The binder covers a mostly helical surface of a Tox-REase-2 domain-containing protein from Streptomyces, where leucine, valine and alanine side chains lie among charged and polar ones.

Target sequence: MYRKPAEIAYQKRVAGYPEYEVPIPPGISAHSTLMVDGFRNRDGMAIEAKYVNTPNKPCYRSLDELRTNHRSGKKDFLYDKDRKELAKYNAALNDPRNKEMRGVETVTNNADSVAYWRVMMAAYGVKGYARYVP

Starting minibinder, 80 residues long: MERFRFVRYESLDEAEQNLRRMLEALRAAPASSYSPVAAEILTWILADARESLRRRGGSSSLFALVDEIERVVSRFERAQ

A model of the two together, with the target as the first chain:
Amino acid sequence: MYRKPAEIAYQKRVAGYPEYEVPIPPGISAHSTLMVDGFRNRDGMAIEAKYVNTPNKPCYRSLDELRTNHRSGKKDFLYDKDRKELAKYNAALNDPRNKEMRGVETVTNNADSVAYWRVMMAAYGVKGYARYVP
Amino acid sequence: MERFRFVRYESLDEAEQNLRRMLEALRAAPASSYSPVAAEILTWILADARESLRRRGGSSSLFALVDEIERVVSRFERAQ
């Protein structure tokens, strides 16, 4: 699948590390591993880069949109990918094969998504934090 | 009518582990880290957690853990 050069450049800039494959228990996904965008050896943080082509446009990954969609019971499907990904990170963090992995740093160029990721990571037991990097 | 759920636990051990991590993350956060909207959503997440514990027969100590998380979340309703 084609990845835009800007997305690749963003990932390299914020992760600053090679992509890293970690094992996960069976039954979590179709695959037995999870590919993380980068891994920072000095503190054990897996880096997840969330690049958005249009960072100034409204995004479903905001707390206001999440609240609206949850209240209505509609558009739940928008969050399926994020929930599955967070479940994989949680499983990876719980797996004793991954003892060097201490948490996840979610980095995004969409400022409105930072609060979204903080809440979702907490909800899914994914240790770490989210931050904005333009 | 089925509302979407933020969380669904596959076991009580998973629930305890996830809830303890949630508590740790929220306790470590400055009071200004989460807005009142975030607090509202976290309250919904805690309601989902209680329902999951109820369905699976969670212990009183697990429900007390949820109560403690709810007390921490209340700090964010005053977000500065």

Every structure and every effect on binding here is computed, not measured, and reflects how a predictive model judges the interface.

The binder meets this surface with its N-terminal loop, its first two helices and the loop between them. Each swap alters the binder and is made on the current lead, initially the starting design.

Would the Ala38→His variant outcompete the current lead for the target? No, it is predicted to lose by a wide margin. Binder Ala38, in helix 2, just grazes target Leu63 and Val119, and with histidine there the complex cannot be modelled reliably. The site probably has too little room for a polar ring.

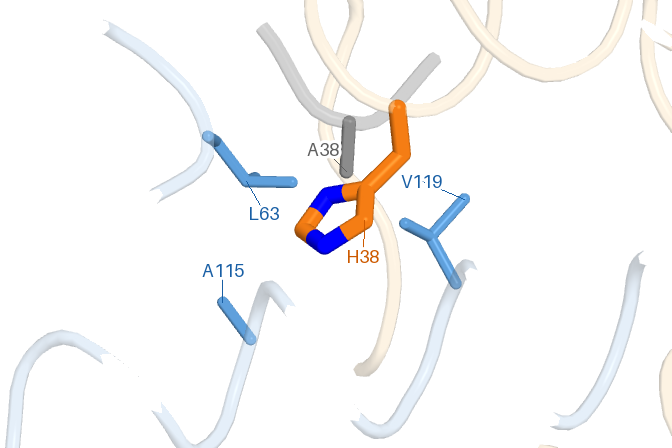
Ala38→His near target Leu63, Ala115 and Val119, with the old side chain gray, the new one orange and target residues blue. The close-ups each come from a single predicted structure, whose polar contacts are dashed; some don't hold up in repeat predictions, and the text doesn't count them.

Is Leu26→Ile a gain-of-affinity swap? No, predicted affinity is essentially unchanged. This helix 1 leucine only brushes target Ala122, and isoleucine makes no lasting contact, so little seems to depend on how the side chain branches.

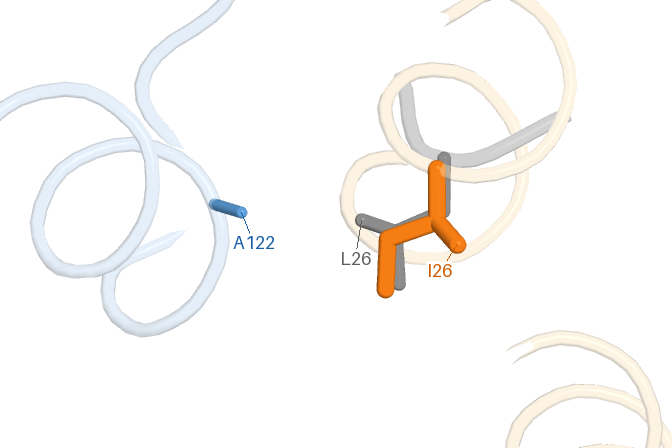
Leu26→Ile near target Ala122.

Does Phe6→Ala + Gln17→Leu + Glu24→Gln + Leu42→Arg make this binder stickier? No, it is modelled as far less sticky. Binder Ala6 keeps a backbone hydrogen bond to target Tyr124 but loses the ring's packing against Leu66 and His70. Binder Leu17 cannot hydrogen-bond to target Asn94, and the new arginine gives up a nonpolar contact with target Val119. Position 24 stays peripheral. The whole binder shifts, and no single swap can take the blame.

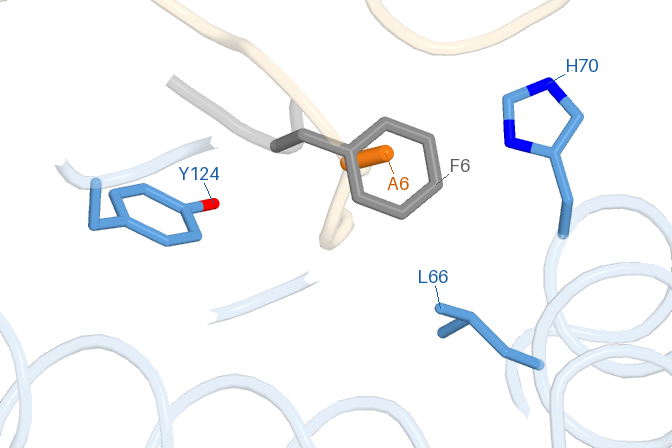
Phe6→Ala near target Leu66, His70 and Tyr124.

Would Val7→Leu + Glu40→Met + Ile41→Phe + Ile45→Gln outcompete the current lead? No, it is expected to lose badly. In the lead, binder Glu40 forms salt bridges with target Arg67 and Arg71, binder Ile41 rests on target Leu63, Leu66 and Arg67, and binder Val7 and Ile45 meet target Ala123. The variant has no dependable placement, perhaps because helix 2 loses a charge while its nonpolar face is reshaped.

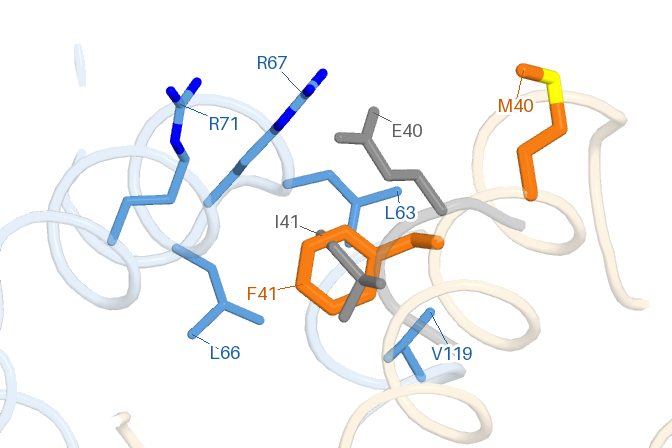
Ile41→Phe and Glu40→Met near target Leu63, Leu66, Arg67, Arg71 and Val119.

Does Asn18→Glu + Met22→Val + Glu24→Ala + Ser35→Leu bring a gain in affinity? No, predicted affinity falls sharply. Binder Asn18 hydrogen-bonds to target Asn90, and binder Met22 covers target Ala122 and Ala123, while the other two positions hardly reach the target. Adding a charge at 18 and shortening 22 may unseat helix 1, but no trustworthy structure emerges to confirm this.

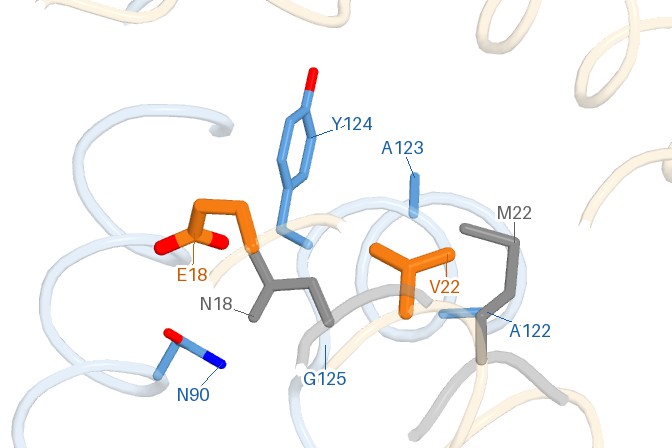
Met22→Val and Asn18→Glu near target Asn90 and Ala122 through Gly125.

Does Val37→Leu + Leu42→Tyr + Ser52→Glu + Gly58→Ala make the binder stickier? Yes, it is predicted to be stickier. In helix 2, the longer Leu37 keeps valine's contacts with target Leu63 and Arg67 and adds Asp64. Binder Tyr42 holds on to target Val119 and also reaches Ala122, although binder Tyr34 loses its packing. Positions 52 and 58 make no stable contact, so fuller coverage by 37 and 42 is the likeliest reason, though neither is tested alone. All four swaps pass into the current lead.

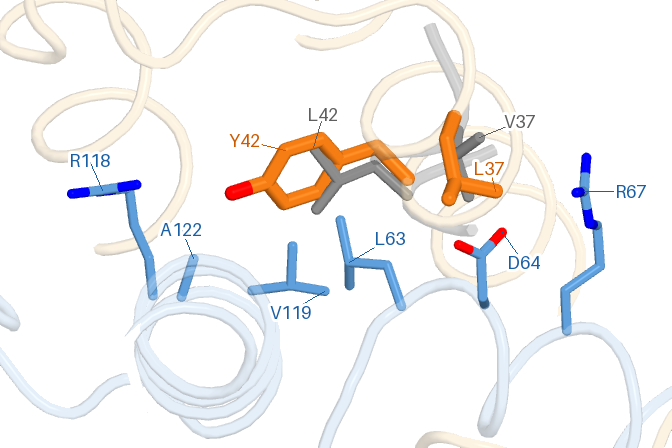
Val37→Leu and Leu42→Tyr near target Leu63, Asp64, Arg67, Val119 and Ala122.

Would Arg3→Trp + Phe4→Asn + Phe6→Ile + Leu37→Met outcompete the current lead? No, it is predicted to trail far behind. Binder Phe4 lies against target Leu66, Asn69, His70, Asp76 and Tyr79, and asparagine keeps none of this. Binder positions 3 and 6 also let go of target His70. Methionine preserves the contacts at 37, which suggests the damage lies in the N-terminal loop.

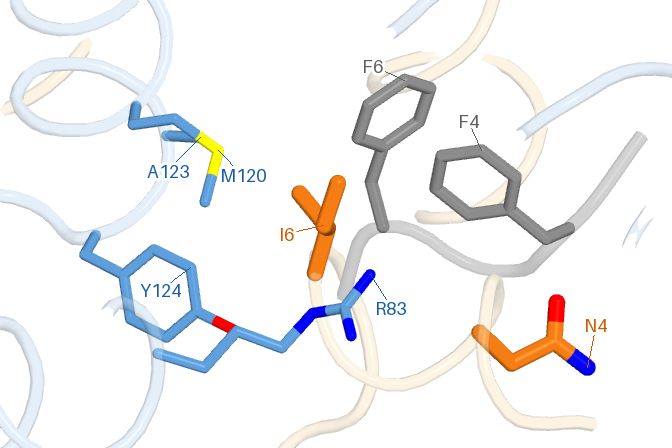
Phe4→Asn and Phe6→Ile near target Arg83, Met120, Ala123 and Tyr124, with the old binder laid onto the new pose.

Is Glu40→Ala a gain-of-affinity swap? No, it greatly reduces predicted affinity. The helix 2 glutamate pairs with target Arg67 and Arg71, whereas the short, neutral alanine engages neither. Because this swap stands alone, it is good evidence that the salt bridges matter.

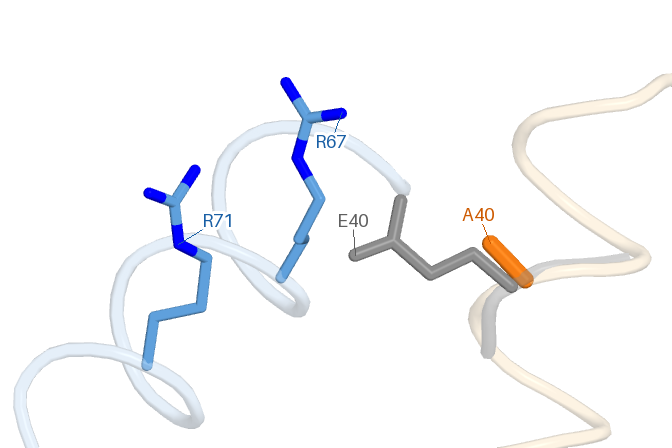
Glu40→Ala near target Arg67 and Arg71.

Does Leu37→Lys make the binder stickier? No, it is modelled as less sticky. Lysine still touches target Leu63, Asp64 and Arg67, and even gains a salt bridge to Asp64. However, its positive charge sits close to that of Arg67, and the repulsion may outweigh the new pairing.

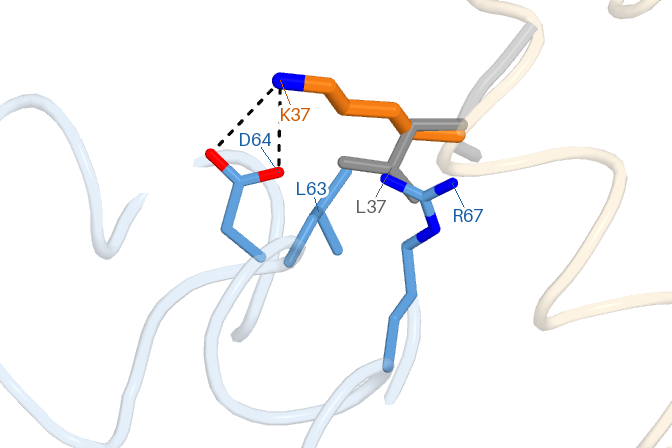
Leu37→Lys near target Leu63, Asp64 and Arg67.

Would Arg3→Ala + Phe6→Leu + Glu24→Arg + Leu37→Phe outcompete the current lead? No, it is expected to lose heavily. Binder Arg3 and Phe6, which both lean on target His70, become smaller, while a bulky ring replaces the leucine beside target Leu63. Binder Glu24 has no firm contact to lose. Poorer packing is plausible, but the variant's placement is too uncertain to tell.

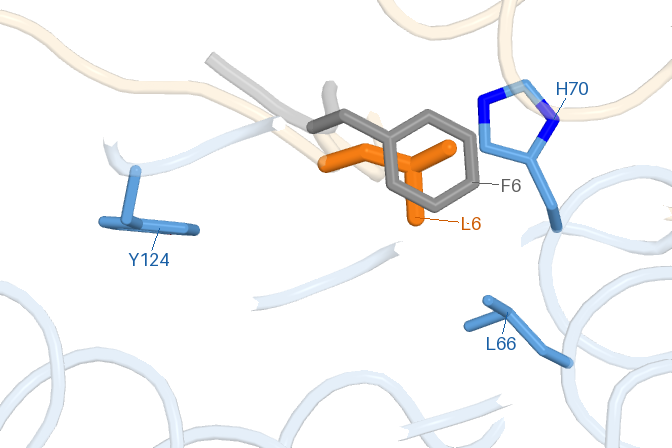
Phe6→Leu near target Leu66, His70 and Tyr124.

Is Ala25→Ile a gain-of-affinity swap? Yes, predicted affinity improves. This helix 1 alanine scarcely reaches target Ala122, whereas isoleucine settles against Ala122, Gly125 and Lys127, apparently filling spare room with nonpolar bulk. Among other adjustments, binder Phe4 gains a hydrogen bond between its backbone and that of target His70. The swap joins the current lead.

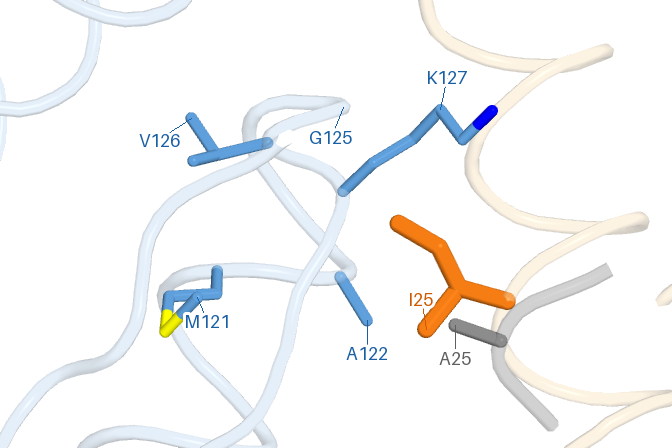
Ala25→Ile near target Met121, Ala122, Gly125, Val126 and Lys127.

Does Asn18→Ile make the binder stickier? No, it is predicted to be about equally sticky. This helix 1 position trades a hydrogen bond to target Asn90 for packing against Tyr124, while the binder's N-terminal loop gains some contacts and loses others. The exchanges seem to cancel, and asparagine stays.

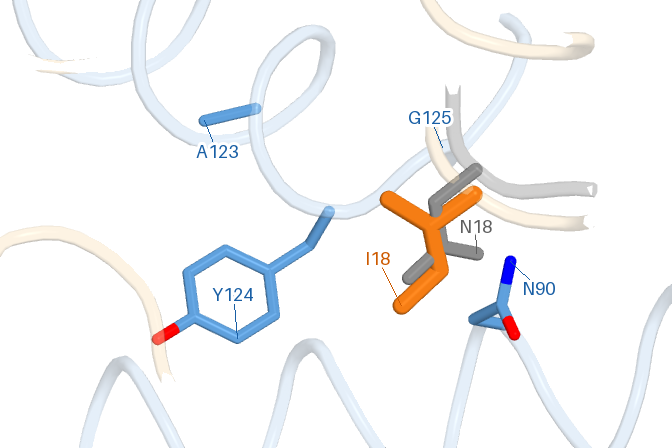
Asn18→Ile near target Asn90, Ala123, Tyr124 and Gly125.

Would the Ser74→Glu variant outcompete the current lead? Plausibly not; as modelled, they look evenly matched. Binder position 74 lies in helix 3, where neither side chain engages the target, so the added charge presumably has little to act on.

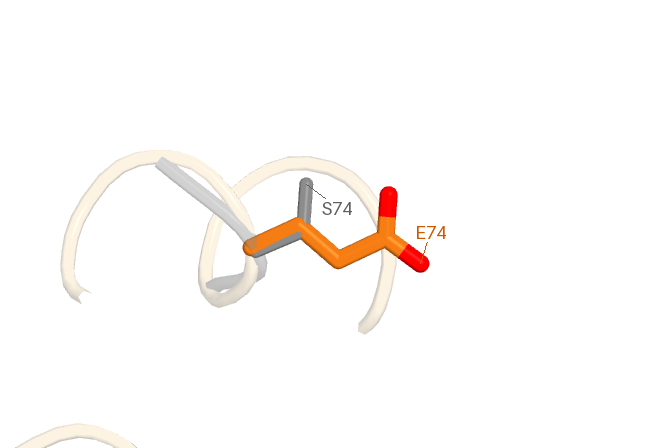
Ser74→Glu, with no target residue close enough to draw.

Does Glu2→Ser + Phe4→Arg + Phe6→Leu + Met22→Trp raise affinity? No, computed affinity drops steeply. Binder Arg4 gains a salt bridge to target Asp80 but abandons Leu66, Asn69, Gly73 and Tyr79. Binder Leu6 also loses target Leu66, and position 2 has little contact either way. In helix 1, tryptophan adds target Ala123, but the new contacts apparently cannot replace the loop's aromatic packing.

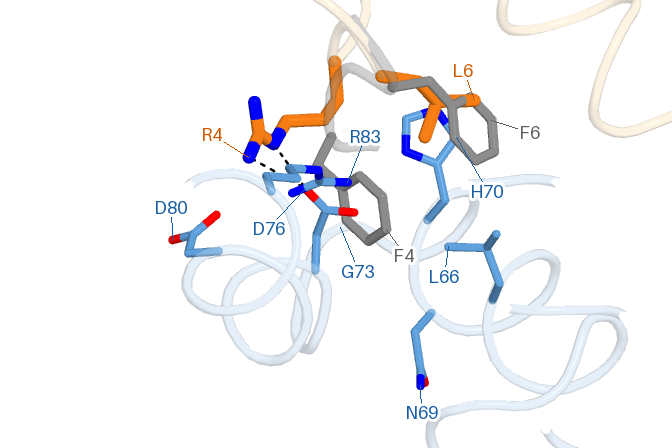
Phe4→Arg and Phe6→Leu near target Leu66, Asn69, His70, Asp76 and Asp80.

Does Met1→Leu + Glu2→Arg + Ile25→Val + Ile45→Asp make the binder stickier? No, it is predicted to be much less sticky. The binder's first residue releases target Gly73 and Lys74, its second stays marginal, and the shorter valine misses target Gly125. In helix 2, aspartate loses isoleucine's contact with target Ala123. A charge is probably a poor match for that nonpolar spot, though its share of the loss is unknown.

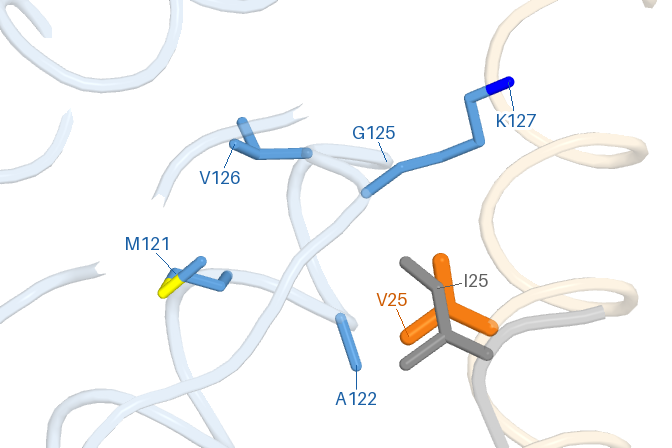
Ile25→Val near target Ala122, Gly125 and Lys127.

Would Phe6→Tyr + Val7→Phe + Glu24→Asn + Ile25→Val outcompete the current lead? No, it is expected to lose. Binder Tyr6 leaves target Leu66 and His70 for Arg83, Met120 and Tyr124, hydrogen-bonding to Arg83, and binder position 7 moves from target Tyr124 to Ala123. The salt bridge that binder Glu24 now makes with target Lys127 disappears. Valine keeps the contacts at 25 this time, so the rearranged loop or the lost charge pair may be responsible.

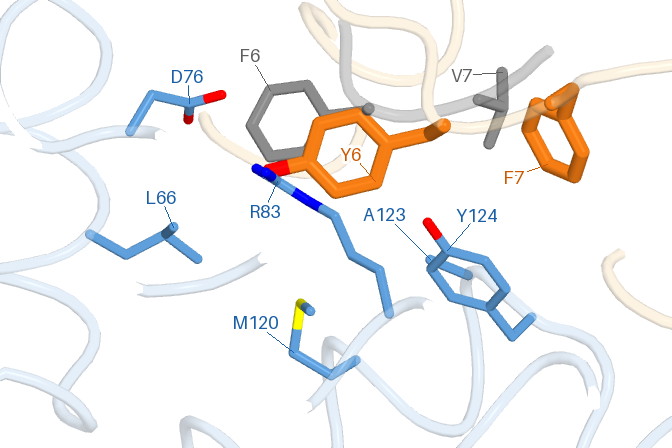
Phe6→Tyr and Val7→Phe near target Leu66, Arg83, Met120, Ala123 and Tyr124, with the old binder laid onto the new pose.

Is Gln17→Asn a gain-of-affinity swap? No, predicted affinity stays about level. The helix 1 glutamine hydrogen-bonds to target Asn94, while the shorter amide merely skims Asn90 and Asn94. That bond appears to contribute little.

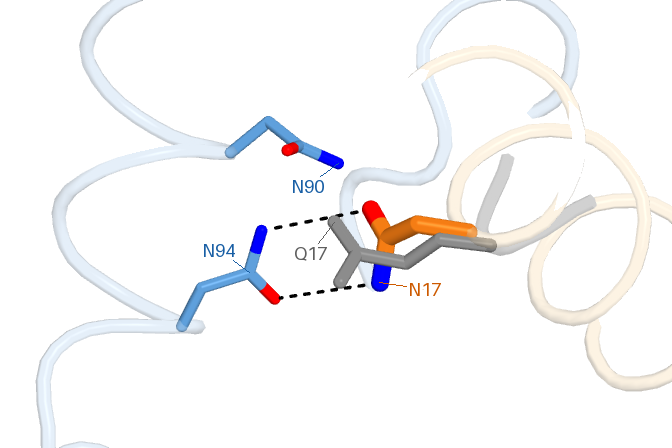
Gln17→Asn near target Asn90 and Asn94.

Does Met1→Arg make the binder stickier? No, it is modelled as about equally sticky. Arginine drops methionine's contacts with target Gly73 and Lys74, while binder Val7 picks up target Ala123. Packing at the very tip of the chain seems dispensable.

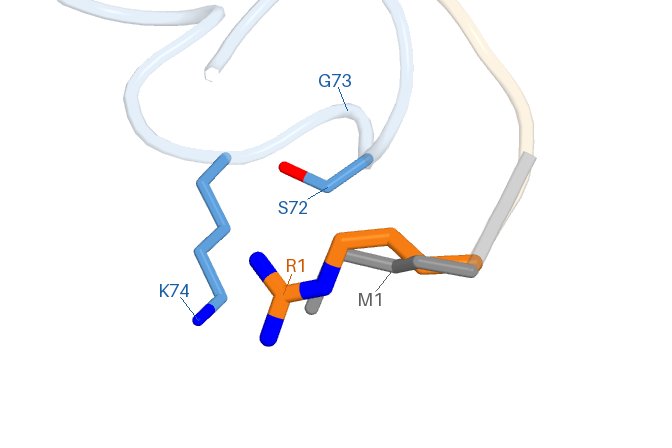
Met1→Arg near target Ser72, Gly73 and Lys74.

Would Phe4→His + Glu24→Gln + Ile25→Asp + Leu26→Ala outcompete the current lead? No, it is predicted to fall far short. Histidine loses the broad packing of binder Phe4 and its backbone hydrogen bonds to target His70. In helix 1, glutamine forfeits the salt bridge to target Lys127, aspartate only grazes target Arg118 and Ala122, and alanine loses a faint contact. Making two nonpolar packing positions polar probably weakens both regions at once.

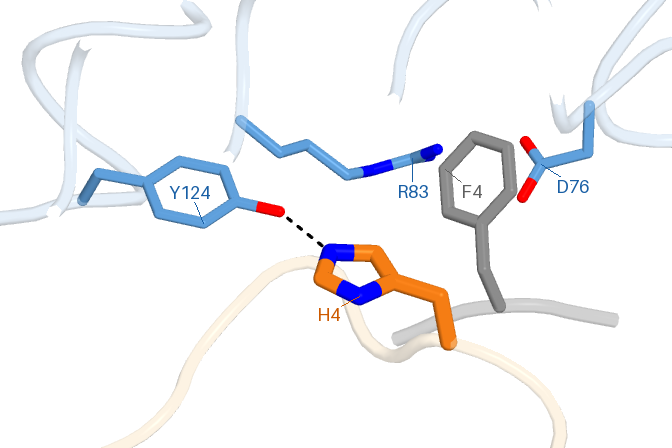
Phe4→His near target Asp76, Arg83 and Tyr124, with the old binder laid onto the new pose.

The best design overall carries Ala25→Ile + Val37→Leu + Leu42→Tyr + Ser52→Glu + Gly58→Ala. It is predicted to bind far better than the start, with a confidently modelled interface.

Its sequence: MERFRFVRYESLDEAEQNLRRMLEILRAAPASSYSPLAAEIYTWILADAREELRRRGASSSLFALVDEIERVVSRFERAQ

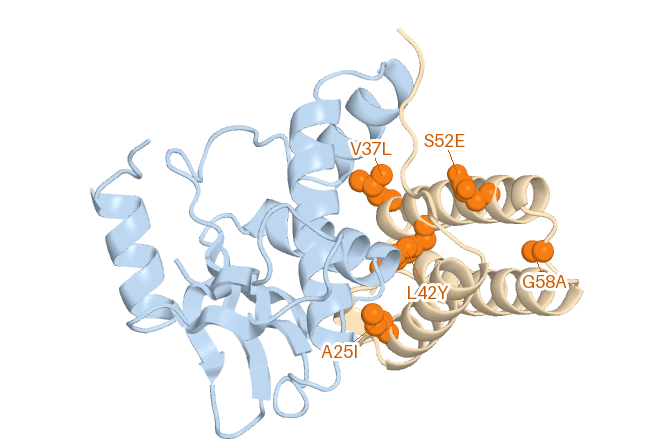
The final complex, with the target pale blue, the binder pale orange and the side chains that differ from the start as orange spheres.

Against this target, the predictions favor three cooperating parts of the binder. In the N-terminal loop, they favor phenylalanines at 4 and 6 against target Leu66 and His70, although these are only ever replaced alongside other swaps. In helix 1, they favor isoleucine over alanine at 25, covering target Ala122, Gly125 and Lys127. In helix 2, they favor glutamate at 40 for target Arg67 and Arg71, and a small residue at 38. Around these, the best design packs binder Leu37, Ile41, Tyr42, Trp44 and Ile45 against the target's helices.

The predictions argue against histidine at 38, lysine at 37 and removing the charge at 40. Less certainly, they disfavor polar or charged replacements at 4, 25 and 45, and arginine at 42. The single swaps tried at binder positions 1, 17, 18, 26 and 74 leave predicted binding about where it is.